The target is the molybdopterin synthase sulfur carrier subunit from leotiomyceta: MTPKPPAGHFNILYFASAGSYTSKNVEAFPAPLPLRKLFAMLEERYNGIRKSVLDHSLVTINLNYVDVPADNAEAGPDEVMIQEGDEVAIIPPVSSG

The starting binder is a nanobody of 125 residues: EVQLVESGGGLVQPGGSLRLSCAASGFTFEYYFLYWVRQAPGKGLEWVSEIQSFDGTTKYPQSVRGRFTISRDNAKNTLYLQMNSLRPEDTAVYYCAKEEPYGYSDGGYTLDLVRGQGTLVTVSS

Computed backbone of the complex, before any changes:
């Protein structure tokens, strides 16, 4: 059961190797956040997570898959914003081995 | 490492004004909610102002609403507090603060704040 994030915040859920890399299942971050900034924010907090995890991961917002824009994409008036109360999941592929 | 350095405190008469500044480094300033908190002599910490990320929403407790204004300059990584109509009860050490992302464990979220060394504001005749 995923907990409700604090007021003004959104949750990130870390699955599989994302959970291993961060040593967390859930964190809450300040909202709103432009989706295009998500990976850069996580890289700042978890050095190396972009190449090790994020570049190969599917991302959902509230169970809907989203395409994360490139870091250098320009902000547009219709850019996706992660909002207060949203649940973002980082879903890396499962290693075969 | 995260650093927050407050400045601009001093002695001011009742009814006067001061502008506090907070220089920030070691993190991407625009991602985080930022706060001013204060500690009057012999008292606990009191929240004084909040400015939210990206949409810039500001919030104030009733004790300072209409007199204090928080603002941020993301290009300069600087947070400000404009304090007007100062009163003796505003005397305190003022701290700039940044929250850490909330960790979840044992059925709850854990809030942690990073704050600077503070700057003393004294409001006295």
């Amino acid at each position: 059961m995923t907990p409700k994030p604090p007021a003004g915040h959104f949750n990130i859920l870390y699955f599989a190797s994302a959970g291993s890399y961060t040593s967390k299942n859930v964190e809450a971050f300040p909202a709103p956040l432009p989706l295009r900034k998500l990976f850069a924010m996580l890289e700042e907090r978890y050095n190396g997570i972009r190449k090790s995890v994020l570049d190969h991961s599917l991302v959902t917002i509230n169970l809907n898959y989203v395409d994360v824009p490139a870091d250098n994409a320009e902000a547009g008036p219709d850019e996706v914003m992660i909002q207060e109360g949203d649940e973002v999941a980082i879903i890396p592929p499962v290693s075969s081995g | 490492e995260v650093q927050l350095v407050e400045s601009g405190g001093g002695l001011v008469q009742p009814g006067g004004s001061l502008r506090l500044s907070c220089a920030a480094s070691g993190f991407t300033f625009e991602y985080y909610f930022l706060y001013w908190v204060r500690q009057a002599p012999g008292k606990g910490l009191e929240w004084v102002s909040e400015i939210q990320s990206f949409d810039g929403t500001t919030k104030y407790p009733q004790s300072v609403r209409g007199r204090f204004t928080i603002s941020r300059d993301n290009a300069k990584n600087t947070l400000y507090l404009q304090m007007n109509s100062l009163r003796p009860e505003d005397t305190a050490v003022y701290y700039c603060a940044k929250e850490e992302p909330y960790g979840y464990s044992d059925g709850g979220y854990t809030l942690d704040l990073v704050r600077g060394q503070g700057t003393l504001v004294t409001v006295s005749s």

Numbering is sequential along each chain and follows no antibody scheme. Structures and outcomes alike are computed rather than measured, with each effect drawn from a comparison of predicted interfaces.

The site runs from the target's proline-rich N-terminus, across strands carrying H9, N11 and V26 to P30, to the loop from A31 to P34 and a helix bearing K37, M41, E44 and R45. The binder's CDR1 lies against the helix and the patch around P30, with its E30 forming a salt bridge to target K37. CDR2 covers the loop. CDR3 stretches across the strands to the N-terminus, and its E100 pairs with target R45.

## Design 1: position 28

The substitution is T to K at position 28 of CDR1, and the prediction is a large setback. Binder T28 hydrogen-bonds to target E44 through both backbone and side chain. Lysine might seem a natural partner for glutamate, but the variant cannot be placed reliably on the target. I infer that a short hydroxyl in the right place matters more here than opposite charge.

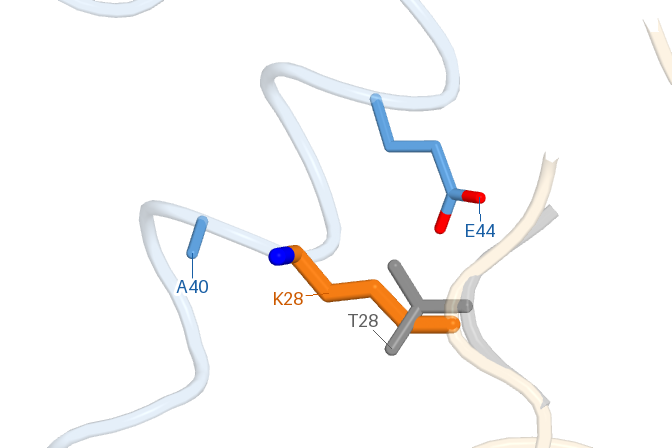
T to K at position 28 beside target A40 and E44, with the old side chain gray, the new one orange and target residues blue. Here and below, any dashes link polar atoms that lie close in one sampled model; the text counts only contacts that most of the models share.

## Design 2: positions 33 and 99

F to L at position 33, with E to W at position 99, renders the binder far less potent in the prediction. Binder F33 rests against target G8, H9, P30 and A31, while binder E99 hydrogen-bonds to that same H9. The variant has no dependable binding mode. Losing the ring or crowding a polar contact with an indole could each be responsible.

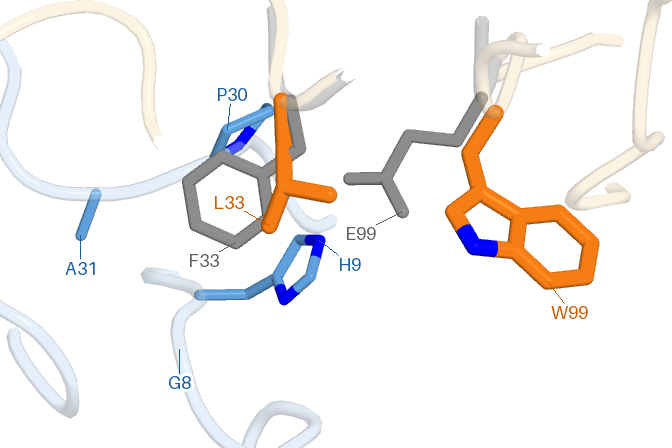
F to L at position 33 and E to W at position 99, laid onto the earlier pose, with target G8, H9, P30 and A31.

## Design 3: position 101

If I had to sum up the prediction for P to K at position 101 in a word, it would be worse. This CDR3 proline nestles against target F29 and R45. Lysine gives up that fit and brings its positive charge near target K24, which probably adds to the cost. Binder E100 also trades its salt bridge to target R45 for a backbone hydrogen bond, and binder Y32 leaves target P30 to hydrogen-bond with E44.

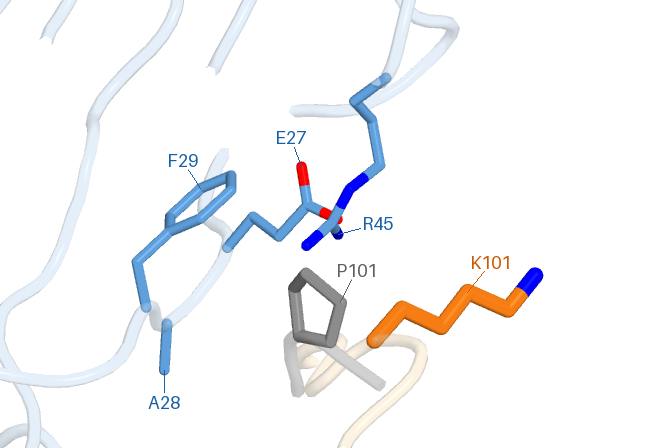
P to K at position 101, with target E27, A28, F29 and R45.

## Design 4: positions 31 and 33

With Y to W at position 31 and F to L at position 33, the variant is predicted to bind far more weakly than the best design so far, still the starting one. Binder Y31 lies against target L33, K37 and M41, where loop meets helix. With both CDR1 aromatics changed, no convincing complex emerges. Tryptophan may be too bulky, but I cannot separate its effect from the leucine's.

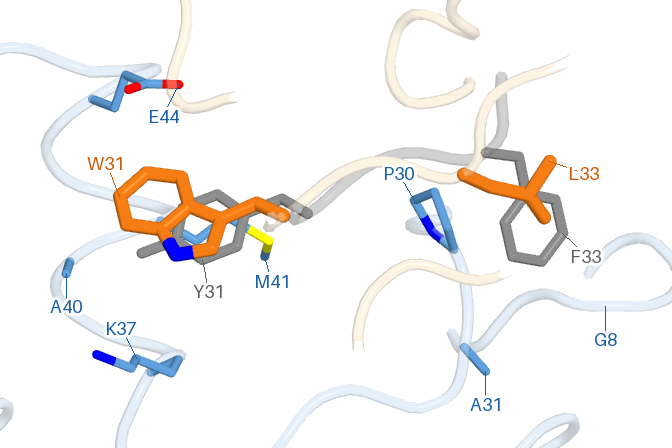
Y to W at position 31 and F to L at position 33, with target residues including P30, K37 and M41.

## Design 5: positions 32 and 101

Y to L at position 32, together with P to K at position 101, is computed to be strongly unfavorable. The original side chains touch target P30, F29 and R45, and without them the binder's placement becomes uncertain. The lysine alone does less damage, which suggests that losing the Y32 ring beside target P30 adds a cost.

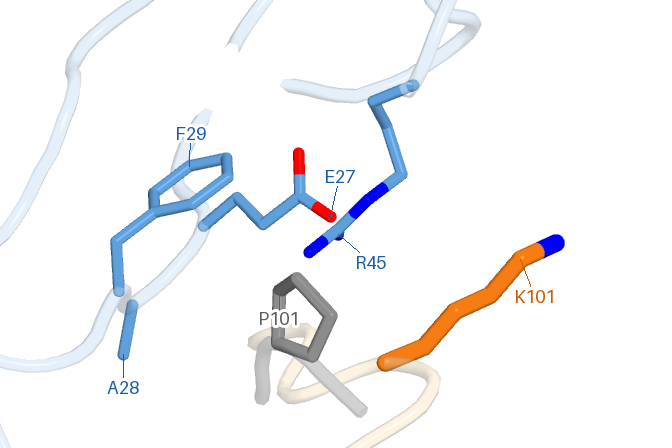
P to K at position 101, shown with target E27, A28, F29 and R45.

## Design 6: position 109

Here the change is Y to H at position 109, and predicted binding declines. This CDR3 tyrosine lies along target P3 to P6, touches A28 and hydrogen-bonds to N11. Histidine keeps no lasting contact, presumably because it is too small and polar to span that surface. Binder Y104 takes over contacts with target N11 and A28, without making up the loss.

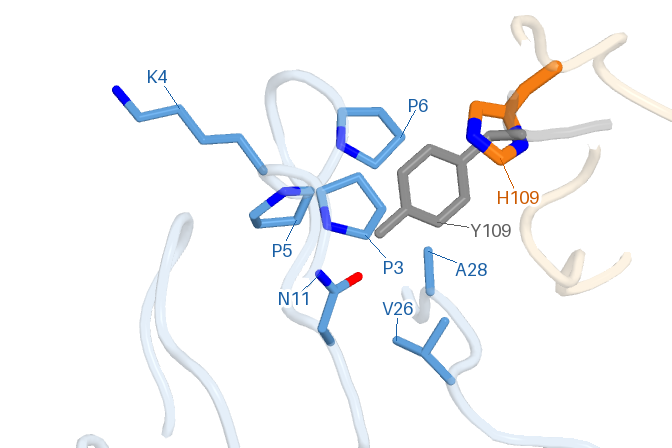
Y to H at position 109, with target P3 to P6, N11, V26 and A28.

## Design 7: positions 28 and 32

T to R at position 28 plus Y to N at position 32 amounts to a large predicted setback. The pair removes both the hydroxyl that bonds to target E44 and the ring that covers target P30, and the binder finds no reliable orientation. Either loss could explain this.

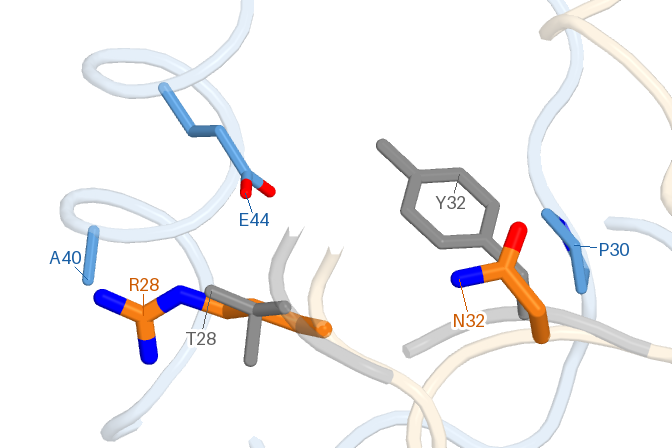
T to R at position 28 and Y to N at position 32, with target P30, A40 and E44.

## Design 8: position 104

Y to L at position 104 makes the binder more potent, as modelled. The tyrosine touches only target P3, whereas leucine reaches both P3 and V26. Binder Y109 also gains a hydrogen bond to the backbone of target P3. A compact, branched side chain seems to fit these nonpolar residues better and may help Y109 settle. This becomes the best design so far, and L104 is carried forward.

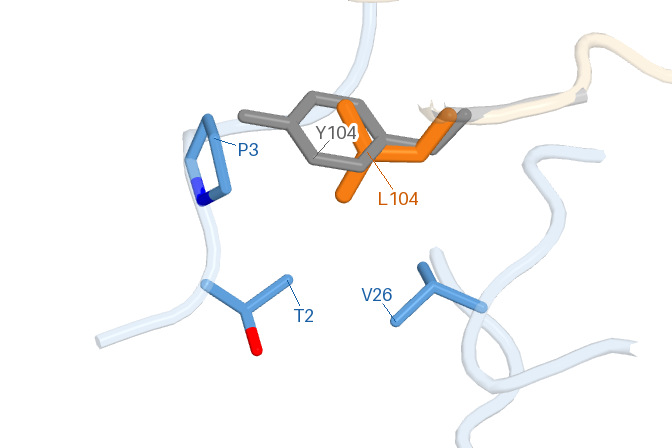
Y to L at position 104, with target T2, P3 and V26.

## Design 9: position 102

In a word, the prediction for Y to P at position 102 is neutral. Proline keeps the tyrosine's contacts with target P6, H9 and A28, including the main-chain hydrogen bond to A28, so the phenol appears dispensable. Binder L104 adds a main-chain bond to target V26 without a clear benefit, and Y102 stays.

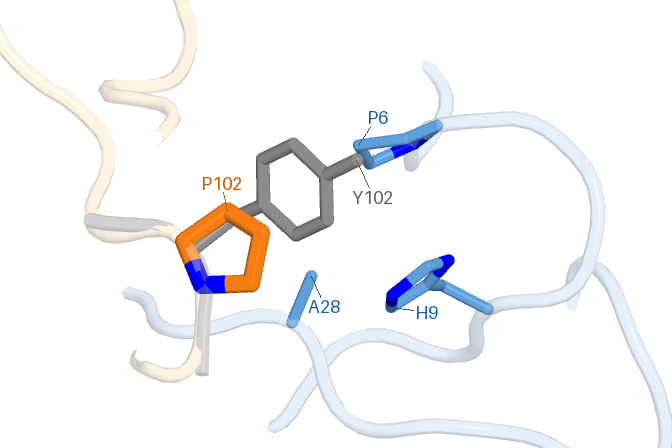
Y to P at position 102, with target P6, H9 and A28.

## Design 10: position 102

Set against the best design so far, Y to Q at position 102 gives a weaker predicted binder. The main-chain bond to target A28 survives, but the close packing against P6, H9 and A28 gives way to a hydrogen bond with H9. Since tyrosine and proline both serve, I read this patch as preferring nonpolar surface to an extra polar link.

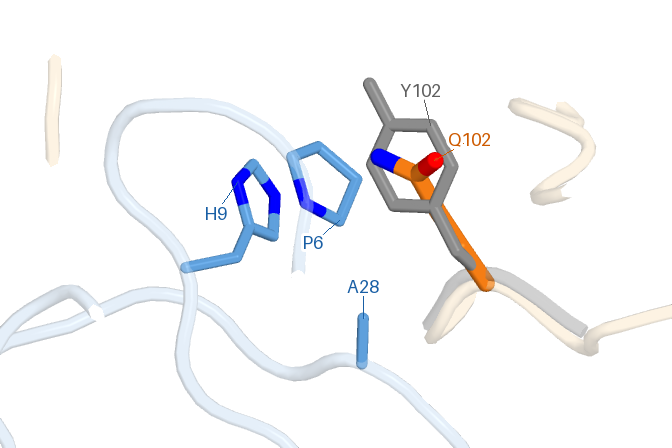
Y to Q at position 102, with target P6, H9 and A28.

## Design 11: positions 31 and 33

Y to I at position 31, with F to L at position 33, is strongly unfavorable in the prediction. Smaller aliphatic groups replace the rings that cover target L33, K37 and M41 on one side and G8, H9 and P30 on the other, and no trustworthy arrangement results. Every design with leucine at binder position 33 fares badly, but each carries a second substitution, so the blame remains uncertain.

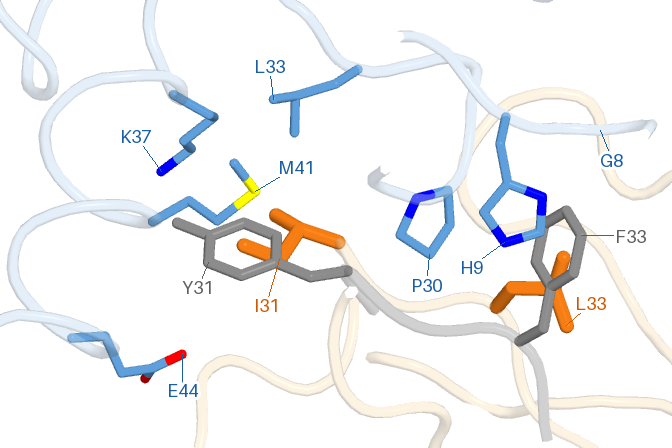
Y to I at position 31 and F to L at position 33, with target residues including H9, P30, L33 and M41.

## Design 12: position 55

The binder takes D to E at position 55, and predicted binding is essentially unchanged. This CDR2 aspartate only grazes target P32, and glutamate finds no steady partner, so neither acid seems to contribute much. Binder P101 picks up a contact with target E27, but the substitution is not kept.

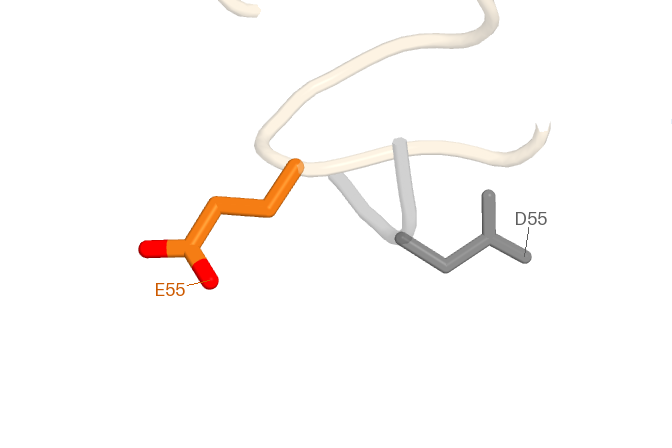
D to E at position 55, with the old binder laid onto the new pose and no target residue near enough to draw.

## Design 13: positions 28 and 109

For T to D at position 28 with Y to R at position 109, the computed result is a large setback. The binder no longer has a well-defined place on the target. Aspartate would put a negative charge beside target E44, and arginine removes the ring lying along target P3 to P6 while bringing positive charge near K4. Both are plausible causes.

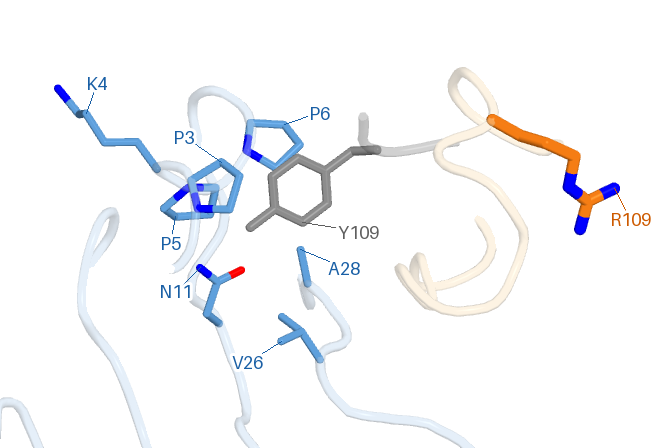
Y to R at position 109, laid onto the earlier pose, with target P3 to P6, N11, V26 and A28.

## Design 14: positions 32 and 99

Y to R at position 32 and E to Q at position 99 leave the binder with far lower predicted potency. Arginine swaps the tyrosine's contact with target P30 for a salt bridge to E44. Glutamine still hydrogen-bonds to target H9 but no longer lies snugly against it. Meanwhile binder Y31 loses target M41, and binder F54 loses target L33. The new salt bridge apparently cannot repay so much lost packing.

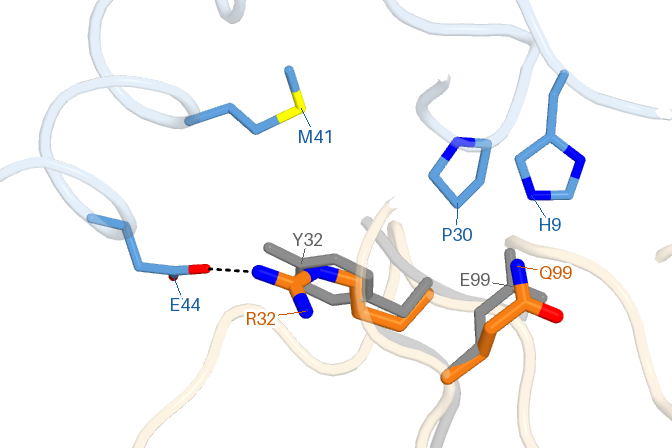
Y to R at position 32 and E to Q at position 99, with target H9, P30, M41 and E44.

## Design 15: position 99

Put briefly, E to D at position 99 is predicted to be far worse. Aspartate retains the charge and the hydrogen bond to target H9 but loses glutamate's close fit against that residue. Binder Y102 also loses its packing against target A28, and Y109 against K4, while binder D55 gains contact with target P32. The shorter side chain may pull CDR3 out of position, though these modest shifts do not fully explain so large a drop.

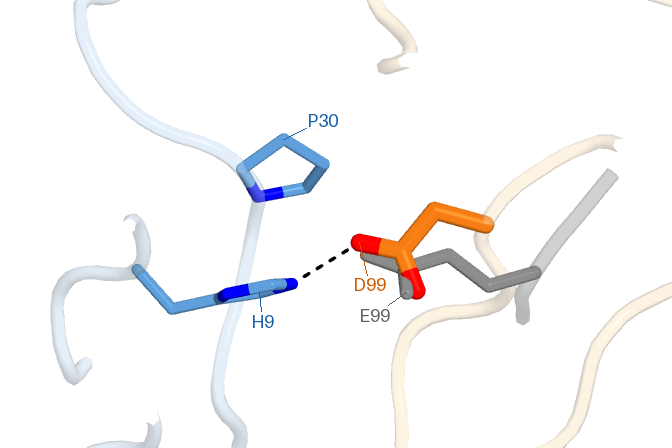
E to D at position 99, with target H9 and P30.

## Design 16: positions 54 and 55

The variant with F to Y at position 54 and D to Y at position 55 is a stronger predicted binder than the best design so far. Binder Y54 keeps the contacts with target P32 and P34 and exchanges L33 for M81. Binder Y55 rests against target P32, which the aspartate only brushes. Aromatic rings often sit well on prolines, which may explain the gain, although neither substitution is tested alone. Both are kept.

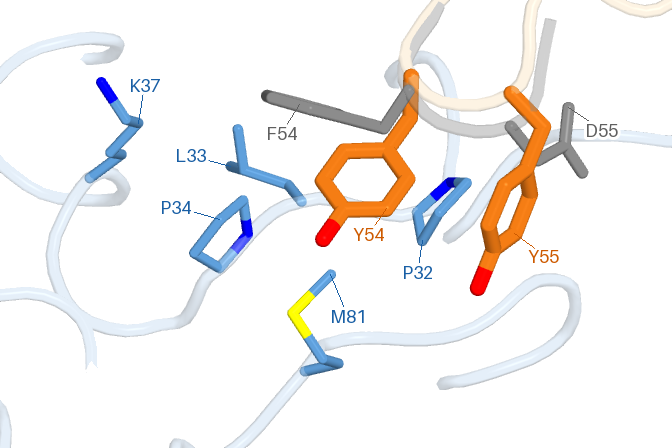
F to Y at position 54 and D to Y at position 55, with target P32, L33, P34, K37 and M81.

## The best design overall

Design 16 carries L104, Y54 and Y55. Its interface is confidently modelled, and it is predicted to be far better than the start.

Its sequence is: EVQLVESGGGLVQPGGSLRLSCAASGFTFEYYFLYWVRQAPGKGLEWVSEIQSYYGTTKYPQSVRGRFTISRDNAKNTLYLQMNSLRPEDTAVYYCAKEEPYGLSDGGYTLDLVRGQGTLVTVSS

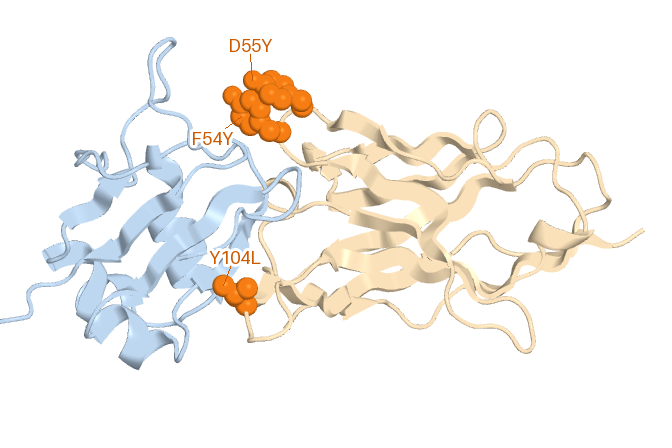
The final complex, with the target pale blue, the binder pale orange and side chains that differ from the start as orange spheres.

## What this target wants

The predictions favor rings and other nonpolar side chains over the target's prolines, supported by well-placed polar contacts. In CDR1, that means a short hydrogen-bonding T28 facing target E44, and probably aromatics at 31, 32 and 33, though those are only changed in pairs. In CDR2, it means the tyrosine pair at 54 and 55 over target P32 and P34.

In CDR3, they favor the full reach of E99 toward target H9, proline at 101, tyrosine or proline at 102, leucine at 104 against target P3 and V26, and Y109 along the target's N-terminus. The salt bridges from binder E30 and E100 remain in the final model, but neither residue is varied.

The predictions argue against lysine at 28 or 101, a shorter acid at 99, glutamine at 102 and histidine at 109. More generally, they discourage giving up close packing to gain a hydrogen bond or a salt bridge.